Target, a DUF2493 domain-containing protein from metagenomes (possibly a single domain of it): MRMRVLICGSRNWKEEDVIPEYRIEEYIKTLPPNAVIVHGAAPGADTVADRVARERGHTVIEFKANWTLYGDAAGPIRNQEMLDIGKPDRVVAFHEDIVNSVGTKDMIARARKAMLPVEMFNG

Starting nanobody (VHH): EVQLVESGGGLVQPGGSLRLSCAASGFSIRNYYMAWFRQAPGKEREFVAESNVNGHTFYGASVVGRFTMSRDDSKNTVYLQMNSLRAEDTAVYYCAAREFESYSLPYMYWGQGTLVTVSS

Computed backbone of the complex, before any changes:
């Protein structure tokens, strides 16, 4: 019964930005110690989630987009692979402006199509 | 012996259509991501389309809305329907395969290619 959480979000969420990093850290601290973290290896929210989850001893599964191979399709392909292979129980997005995002909006749409719970956090 | 054999290439006028096929042997496409790539003279290979085993398809930005990829697992074959063809679609088209369980791994199998020429 290991919870599997896909974390996605803004590429603008960096380690130096205390407020967004703190919100990701606070969320991860609420998870069971054996929870699995799935993320897309993007700058920002994904990078923060990766560091925090590994520091806390969570299993982390990373899905890197292959921009060289796929070009503009790399993001959507990676996002779908996170669902198909990562098999998360839920998706959590940390983004200051989801409506105008590209990758995070795509991830949320795919999660909803797969009928997964989606939690969204601004700032 | 694993083989991917493309067919259906040829000469077509702008605005026309072609249907490419890729017949696989030596493995079942049921467990593979299948893809089309293309390479025009003097240019780098470009991603065209990918079909995964769960029914999802993805397209490169230059072909979305004009090309449709499909698969027939019972015939071990994938197809690329190319509509509204343009001169810039002229290229050798390659079929490729990679395992479903593997993310971020390169395509393991490639066909020899089939030439598509779009010209007046």
């Amino acid at each position: 019964m290991r919870m599997r959480v896909l974390i996605c979000g803004s590429r603008n969420w960096k380690e130096e930005d205390v407020i967004p990093e703190y919100r990701i850290e606070e969320y991860i601290k609420t998870l069971p110690p054996n929870a699995v973290i799935v993320h897309g290896a993007a700058p920002g929210a994904d990078t923060v989630a990766d560091r925090v989850a590994r520091e806390r001893g969570h299993t982390v599964i990373e899905f890197k987009a292959n921009w060289t191979l796929y070009g503009d399709a790399a993001g959507p392909i990676r996002n779908q692979e996170m669902l198909d292979i990562g098999k998360p129980d839920r998706v959590v997005a940390f983004h200051e402006d989801i409506v105008n995002s590209v990758g995070t909006k795509d991830m949320i749409a795919r999660a909803r199509k797969a009928m997964l719970p989606v939690e969204m956090f601004n700032g | 012996e694993v083989q991917l054999v493309e067919s259906g290439g040829g000469l077509v006028q702008p605005g026309g259509s072609l249907r490419l096929s890729c017949a696989a042997s030596g493995f079942s496409i049921r467990n593979y991501y299948m893809a089309w790539f293309r390479q025009a003279p003097g240019k780098e290979r470009e991603f065209v389309a990918e079909s995964n085993v769960n029914g999802h398809t993805f397209y490169g930005a230059s072909v979305v809305g004009r090309f449709t990829m499909s698969r027939d697992d019972s015939k071990n074959t994938v197809y690329l329907q190319m509509n509204s063809l343009r001169a810039e679609d002229t290229a050798v088209y390659y079929c490729a395969a990679r395992e479903f369980e593997s993310y971020s791994l390169p395509y393991m199998y490639w066909g020899q290619g089939t030439l598509v020429t779009v010209s007046s």

The site was a mostly helical face of the target, with a largely nonpolar patch (Leu69, Tyr70, Ala73, Pro76, Ile77) beside a more polar stretch (Gln80, Glu81, Asp84, Ile85). Target Phe63, Asp72 and Arg110 lay around it. Residues were numbered sequentially along each chain, without an antibody scheme. Nothing here was measured: every structure and every outcome was computed.

In the starting model, nanobody framework residue Phe37 rested on target Leu69, and Phe47 covered target Tyr70, Ala73 and Ile77. From CDR2, Glu50 hydrogen-bonded to target Tyr70, and Asn52 and Asn54 to target Asp84, while CDR3 reached across both parts of the site. This design was the first baseline, the best so far, on which mutations were made and against which they were judged.

Round 1 put leucine in place of Phe58 in CDR2 and methionine in place of Tyr107 in CDR3. Predicted affinity decreased sharply. Phe58 had lain against target Pro76, Ile77 and Gln80, and Tyr107 against target Leu69 and Tyr70, with a hydrogen bond to the latter. The variant had no reliable pose, and this round could not divide the blame between the lost rings.

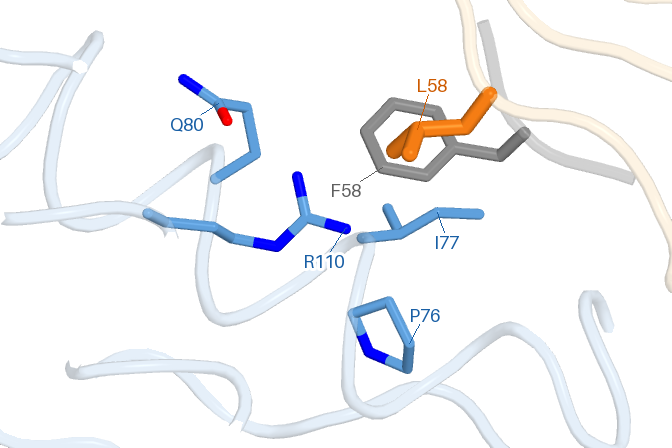
Leucine in place of Phe58 near target Pro76, Ile77, Gln80 and Arg110, with the old side chain gray, the new one orange and target residues blue. These views use one predicted model apiece and draw its polar contacts as dashes; the text goes by what most predictions agree on, which may be fewer bonds.

In round 2, threonine in place of Leu105 in CDR3 was predicted to be harmless, with no clear gain. Neither side chain kept in touch with the target. Elsewhere, nanobody Phe100 settled against target Asp84, and nanobody Tyr103 lost its hydrogen bond to the backbone of target Glu62. The baseline stayed as it was.

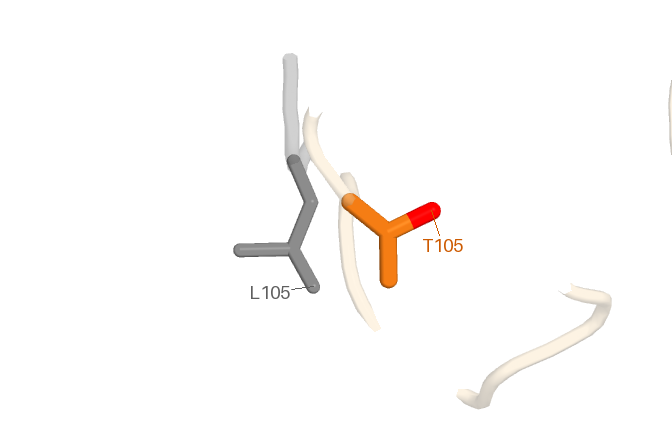
Threonine in place of Leu105, with no target residue near enough to draw.

Round 3 tested leucine in place of Phe58 alone, and it was predicted to be very harmful. The packing on target Pro76, Ile77 and Gln80 gave way to an uncertain pose, so this mutation was enough to account for round 1. Leucine is also hydrophobic, which suggested that the site needed the broad, flat face of the ring.

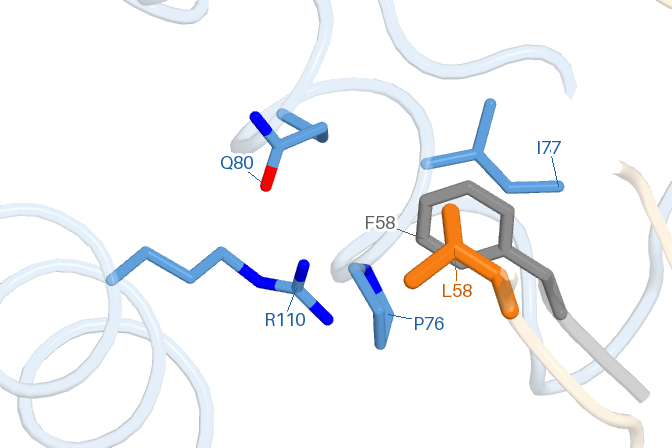
Leucine in place of Phe58, beside target Pro76, Ile77, Gln80 and Arg110.

With leucine in place of Glu101 in round 4, predicted affinity hardly moved. This CDR3 position made no lasting target contact before or after, so its negative charge appeared dispensable. The mutation was not kept.

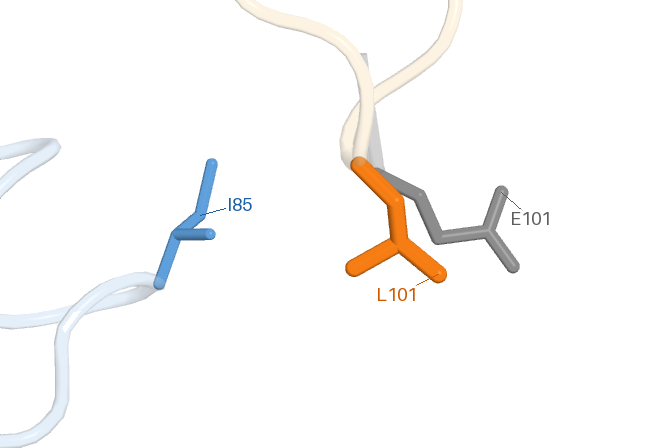
Leucine in place of Glu101, shown with target Ile85.

Round 5 combined tryptophan in place of Phe58 with lysine in place of Arg98 in CDR3, and the pair was far inferior by the score. Arg98 had hydrogen-bonded to target Tyr70 and formed a salt bridge with target Glu81. The variant could not be placed with confidence. Tryptophan may have crowded the surface around target Pro76, or lysine may have failed to span the partners of arginine's wider tip; neither was tested alone.

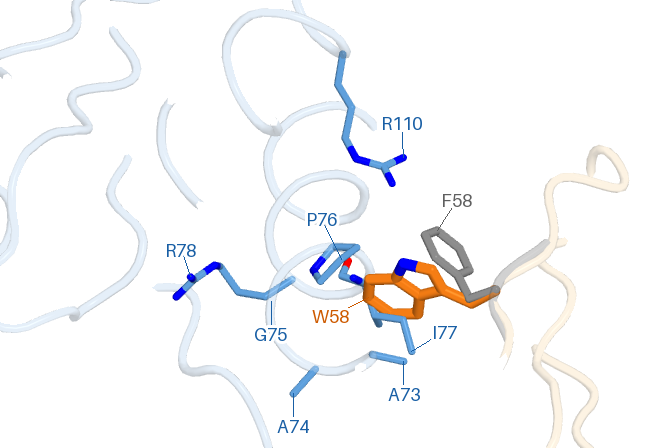
Tryptophan in place of Phe58, laid onto the earlier design's pose near target residues Ala73 to Arg78 and Arg110.

Isoleucine in place of Arg98, in round 6, was expected to hurt badly. A short nonpolar side chain could offer neither the hydrogen bond to target Tyr70 nor the salt bridge to target Glu81, and no dependable pose emerged. Arginine may also have offset the repulsion between that glutamate and nanobody Glu50, which sat close together in the starting model.

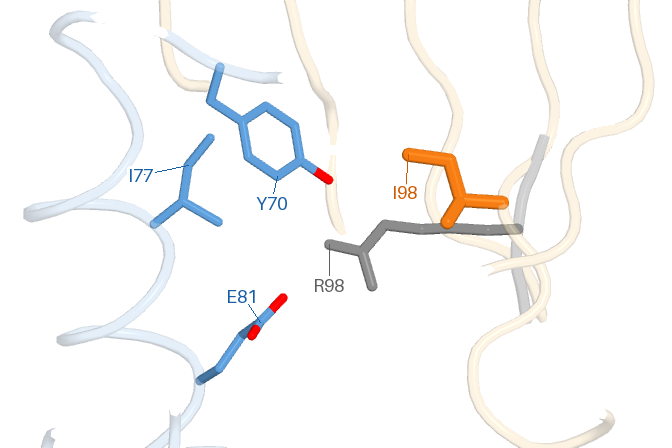
Isoleucine in place of Arg98, laid onto the earlier design's pose with target Tyr70, Ile77 and Glu81.

Round 7 introduced lysine in place of Glu101, and predicted affinity decreased steeply. The model lost its defined pose although Glu101 had made no steady contact, so the contacts did not explain the result. Since leucine had been tolerated, the trouble presumably came from adding lysine, more than from removing the acid.

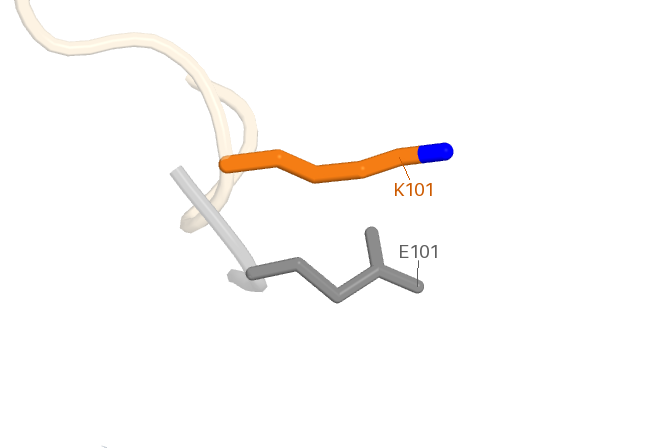
Lysine in place of Glu101, laid onto the earlier design's pose, with no target residue close enough to show.

In round 8, valine in place of Tyr107 was predicted to be strongly harmful. Valine lacked the ring that had covered target Leu69 and Tyr70 and the hydroxyl group available for hydrogen bonding, and the pose became unreliable. In this design, at least, such a small side chain seemed a poor substitute.

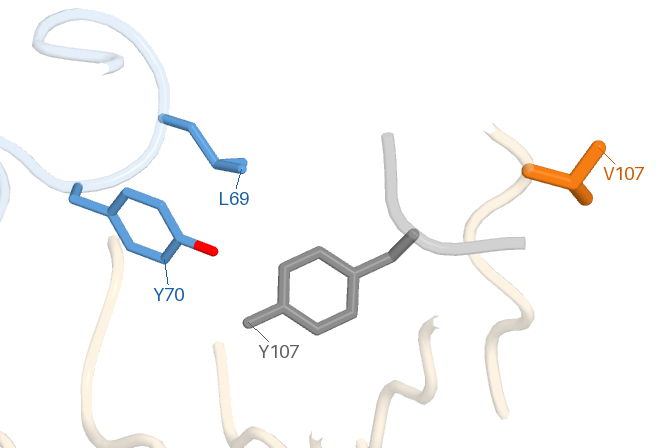
Valine in place of Tyr107, laid onto the earlier design's pose beside target Leu69 and Tyr70.

Round 9 placed threonine in place of His56 in CDR2 and leucine in place of Tyr103 in CDR3. Together they were predicted to be harmless, though no improvement. His56 had packed on and hydrogen-bonded to target Gln80, whereas threonine only grazed target Arg110. Tyr103 had bonded to the backbone of target Glu62 and rested on target Phe63, Glu81 and Ile85, whereas leucine just brushed target Ile61 and Ile85. New packing of nanobody Phe58 on target Arg110, and of nanobody Phe100 on target Asp84, may have compensated. The starting design remained the baseline.

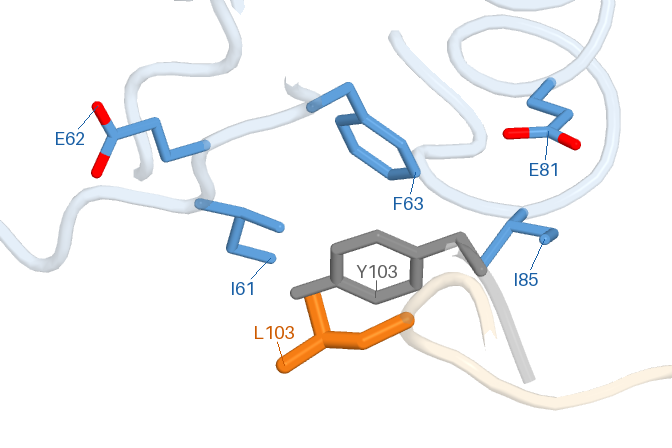
Leucine in place of Tyr103, with target Ile61, Glu62, Phe63, Glu81 and Ile85.

Round 10 paired threonine in place of Glu101 with threonine in place of Leu105. Predicted affinity increased, and this variant became the baseline. Thr101 made only glancing contact with target Ile85 and Thr105 had no steady contact, so direct interactions explained little. Thr105 alone had been neutral in round 2, which pointed to Thr101 or to the combination, perhaps acting through the shape of CDR3.

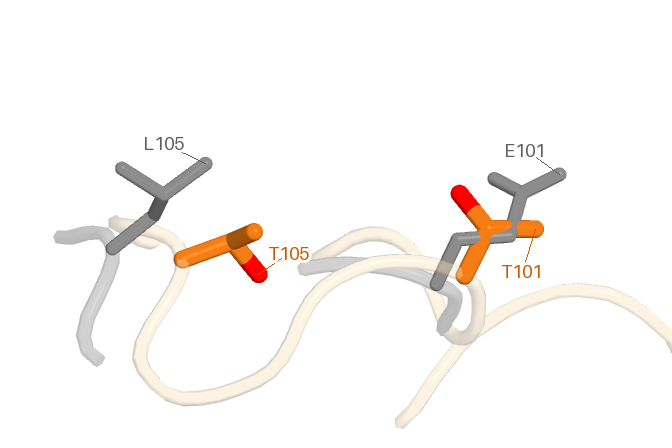
Threonines in place of Glu101 and Leu105, with no target residue within drawing range.

In round 11, lysine in place of Glu50 and arginine in place of Tyr103 were together expected to hurt severely. Glu50 had hydrogen-bonded to target Tyr70, while Tyr103 by now only skimmed target Ile85. Positive charges might seem suited to an acidic stretch, yet no trustworthy pose was found. Lysine cannot accept a hydrogen bond as glutamate can and may have repelled nanobody Arg98, but its share of the loss was unknown.

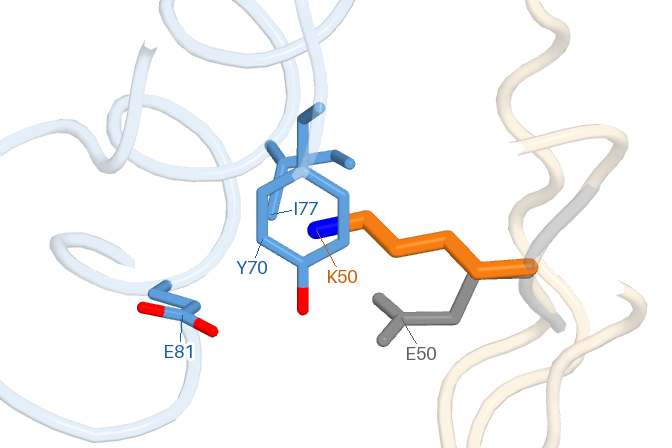
Lysine in place of Glu50, laid onto the earlier design's pose near target Tyr70, Ile77 and Glu81.

Glycine in place of Phe100 in CDR3, in round 12, was inferior by the score. The ring had packed on target Ile85, and glycine left nothing to do so. Nanobody Ala61 gained contact with target Asp72, and nanobody Tyr103 a hydrogen bond to the backbone of target Lys64. These apparently did not repay the lost hydrophobic cover, or a possibly looser loop.

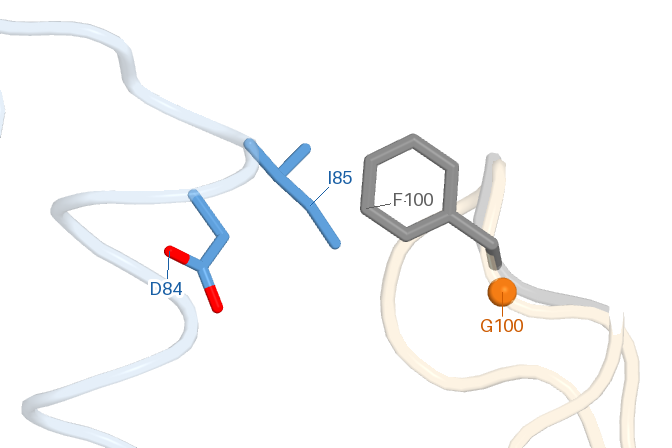
Glycine in place of Phe100, beside target Asp84 and Ile85.

Round 13 used tyrosine in place of Phe100 and glutamate in place of Tyr107, and predicted affinity decreased greatly. The old residues had packed on target Ile85 and on target Leu69 and Tyr70, respectively; the variant found no settled pose. A charge against the nonpolar patch was a plausible cause, although the added hydroxyl at position 100 could not be excluded.

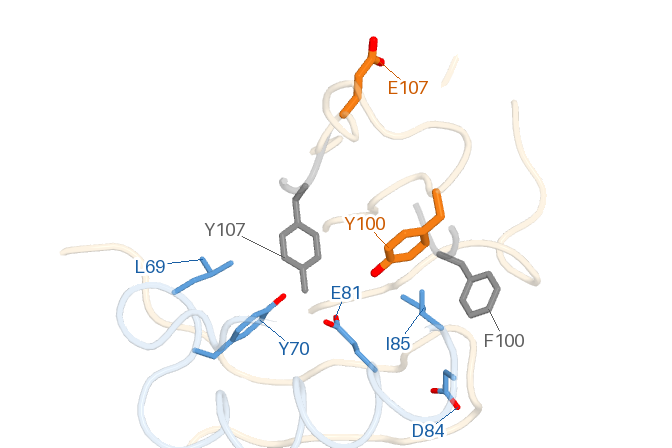
Tyrosine in place of Phe100 and glutamate in place of Tyr107, laid onto the earlier design's pose with target Leu69, Tyr70, Glu81, Asp84 and Ile85.

Round 14 brought tryptophan in place of Tyr59 in CDR2 and phenylalanine in place of Thr101. The result was far inferior by the score. Before and after, position 59 lightly touched target Ala73 and position 101 lightly touched target Ile85, while nanobody Tyr33 gained packing on target Glu81. The extra bulk added no firm contact at either position, and the contacts did not account for the drop.

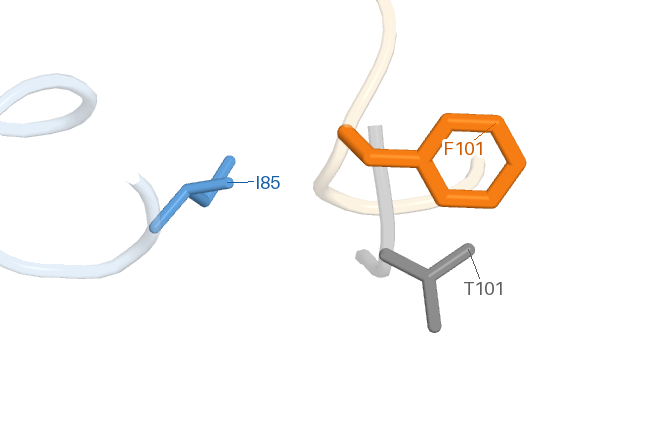
Phenylalanine in place of Thr101 near target Ile85, with the old binder laid onto the new pose.

In round 15, tyrosine in place of His56 was predicted to be harmful. The larger ring still packed on target Gln80 and also reached target Lys113, but the hydrogen bond to Gln80 was gone. Threonine had lacked that bond too in the neutral pair of round 9, so bulk may have been the greater problem.

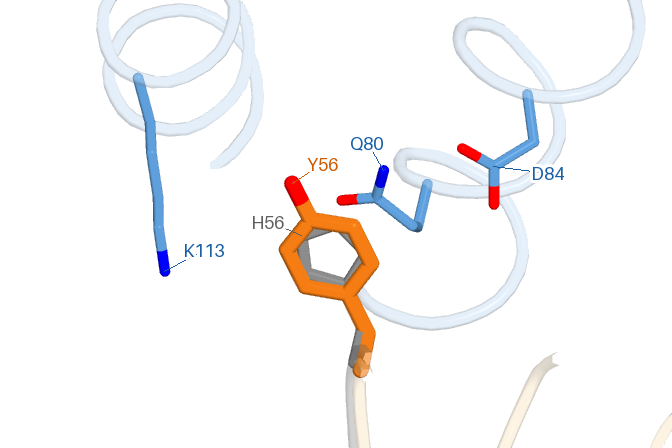
Tyrosine in place of His56, with target Gln80, Asp84 and Lys113.

Isoleucine in place of Tyr107, in round 16, left predicted affinity about level and was not kept. The packing on target Leu69 and Tyr70 and the hydrogen bond disappeared, while nanobody Tyr33 gained packing on target Glu81, and nanobody Glu50 on target Tyr70. The tyrosine's contacts were therefore not indispensable. The contrast with valine might have reflected isoleucine's extra carbon or the changed baseline; the contacts did not settle it.

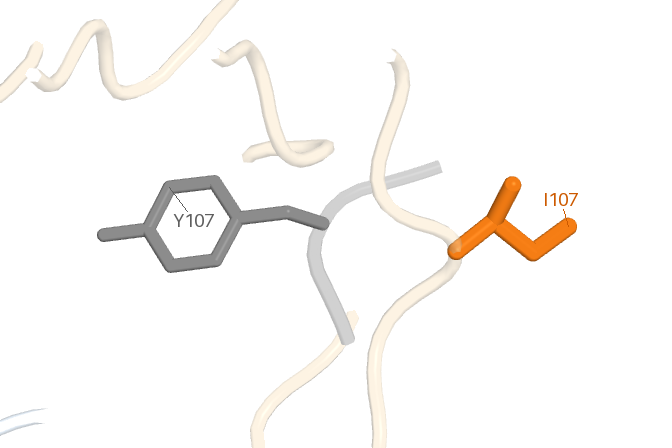
Isoleucine in place of Tyr107, with the old binder laid onto the new pose and no target residue near enough to draw.

Round 17 joined tyrosine in place of His56 with aspartate in place of Phe58, and was expected to hurt a great deal. The earlier contacts, His56 with target Gln80 and Phe58 with target Pro76, Ile77, Gln80 and Arg110, gave way to an unresolved pose. Tyr56 alone had cost less, so aspartate probably deepened the loss by putting a small charged group over nonpolar surface.

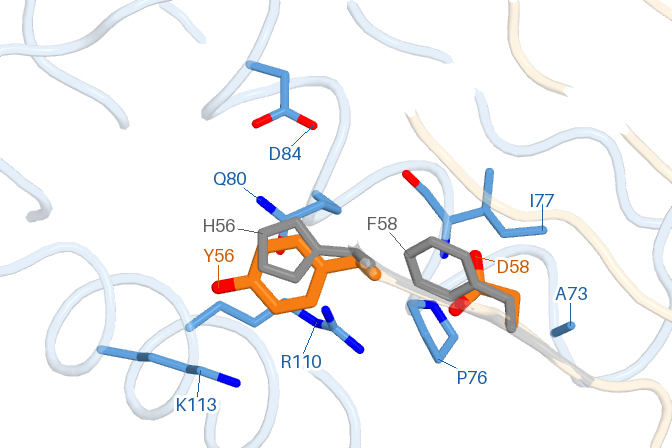
Aspartate in place of Phe58 and tyrosine in place of His56, laid onto the earlier design's pose with target Ala73, Pro76, Ile77, Gln80, Asp84, Arg110 and Lys113.

In round 18, isoleucine in place of His56 was predicted to be very helpful, and the variant became the baseline. Isoleucine made only light contact with target Gln80 and Arg110, giving up histidine's hydrogen bond, and nanobody Asn54 lost its bond to target Asp84. These changes did not explain the gain. Taken with the threonine and tyrosine results, they suggested that a compact, branched side chain fitted here better than a ring, perhaps by steadying CDR2.

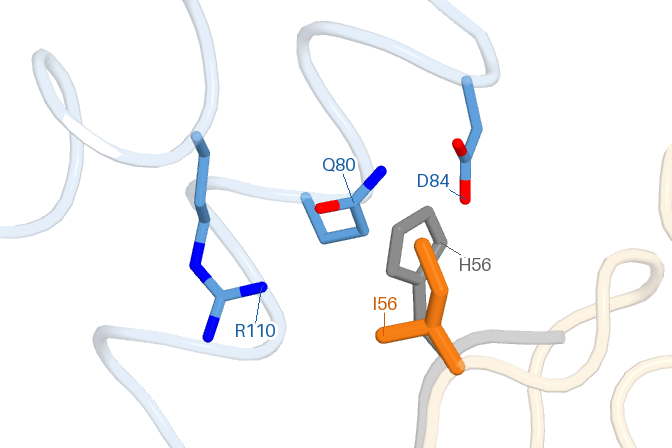
Isoleucine in place of His56, near target Gln80, Asp84 and Arg110.

That variant was the best overall, with Ile56, Thr101 and Thr105 carried forward. It was far superior to the start by the score, and its interface was predicted with confidence.

Final nanobody: EVQLVESGGGLVQPGGSLRLSCAASGFSIRNYYMAWFRQAPGKEREFVAESNVNGITFYGASVVGRFTMSRDDSKNTVYLQMNSLRAEDTAVYYCAAREFTSYSTPYMYWGQGTLVTVSS

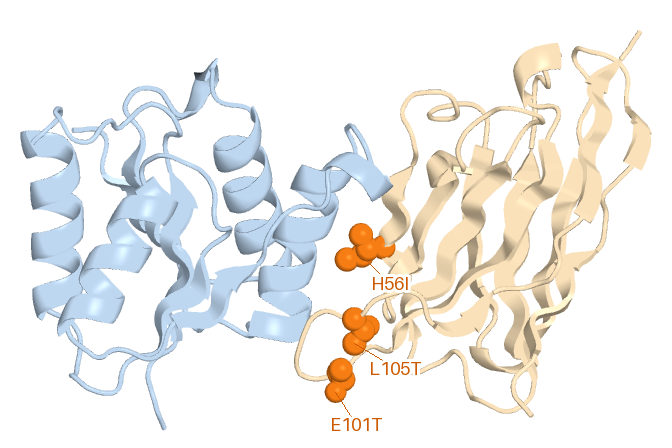
The whole final complex, with the target pale blue, the nanobody pale orange and the side chains that differ from the start as orange spheres.

The predictions favored aromatic cover for the target's nonpolar patch, above all nanobody Phe58 on target Pro76, Ile77 and Gln80. Framework Phe37 and Phe47 also covered the patch but were never varied. Nanobody Tyr107 lay on target Leu69 and Tyr70, although isoleucine was tolerated there, and nanobody Phe100 supplied useful packing at target Asp84 and Ile85. Among polar residues, the predictions favored keeping nanobody Arg98 between target Tyr70 and Glu81. The final model also had hydrogen bonds from nanobody Glu50 to target Tyr70, from Ser104 to target Glu81, and from Tyr33 and Asn52 to target Asp84, none tested in isolation.

At the rim, the predictions favored modest, branched side chains that made little direct contact: isoleucine at nanobody position 56, and threonines at 101 and 105 as a pair. They disfavored replacing Phe58, and went against isoleucine at 98, glycine at 100, valine at 107, tyrosine at 56 and lysine at 101. No variant that introduced a new charge improved predicted binding, despite the acidic residues in the site.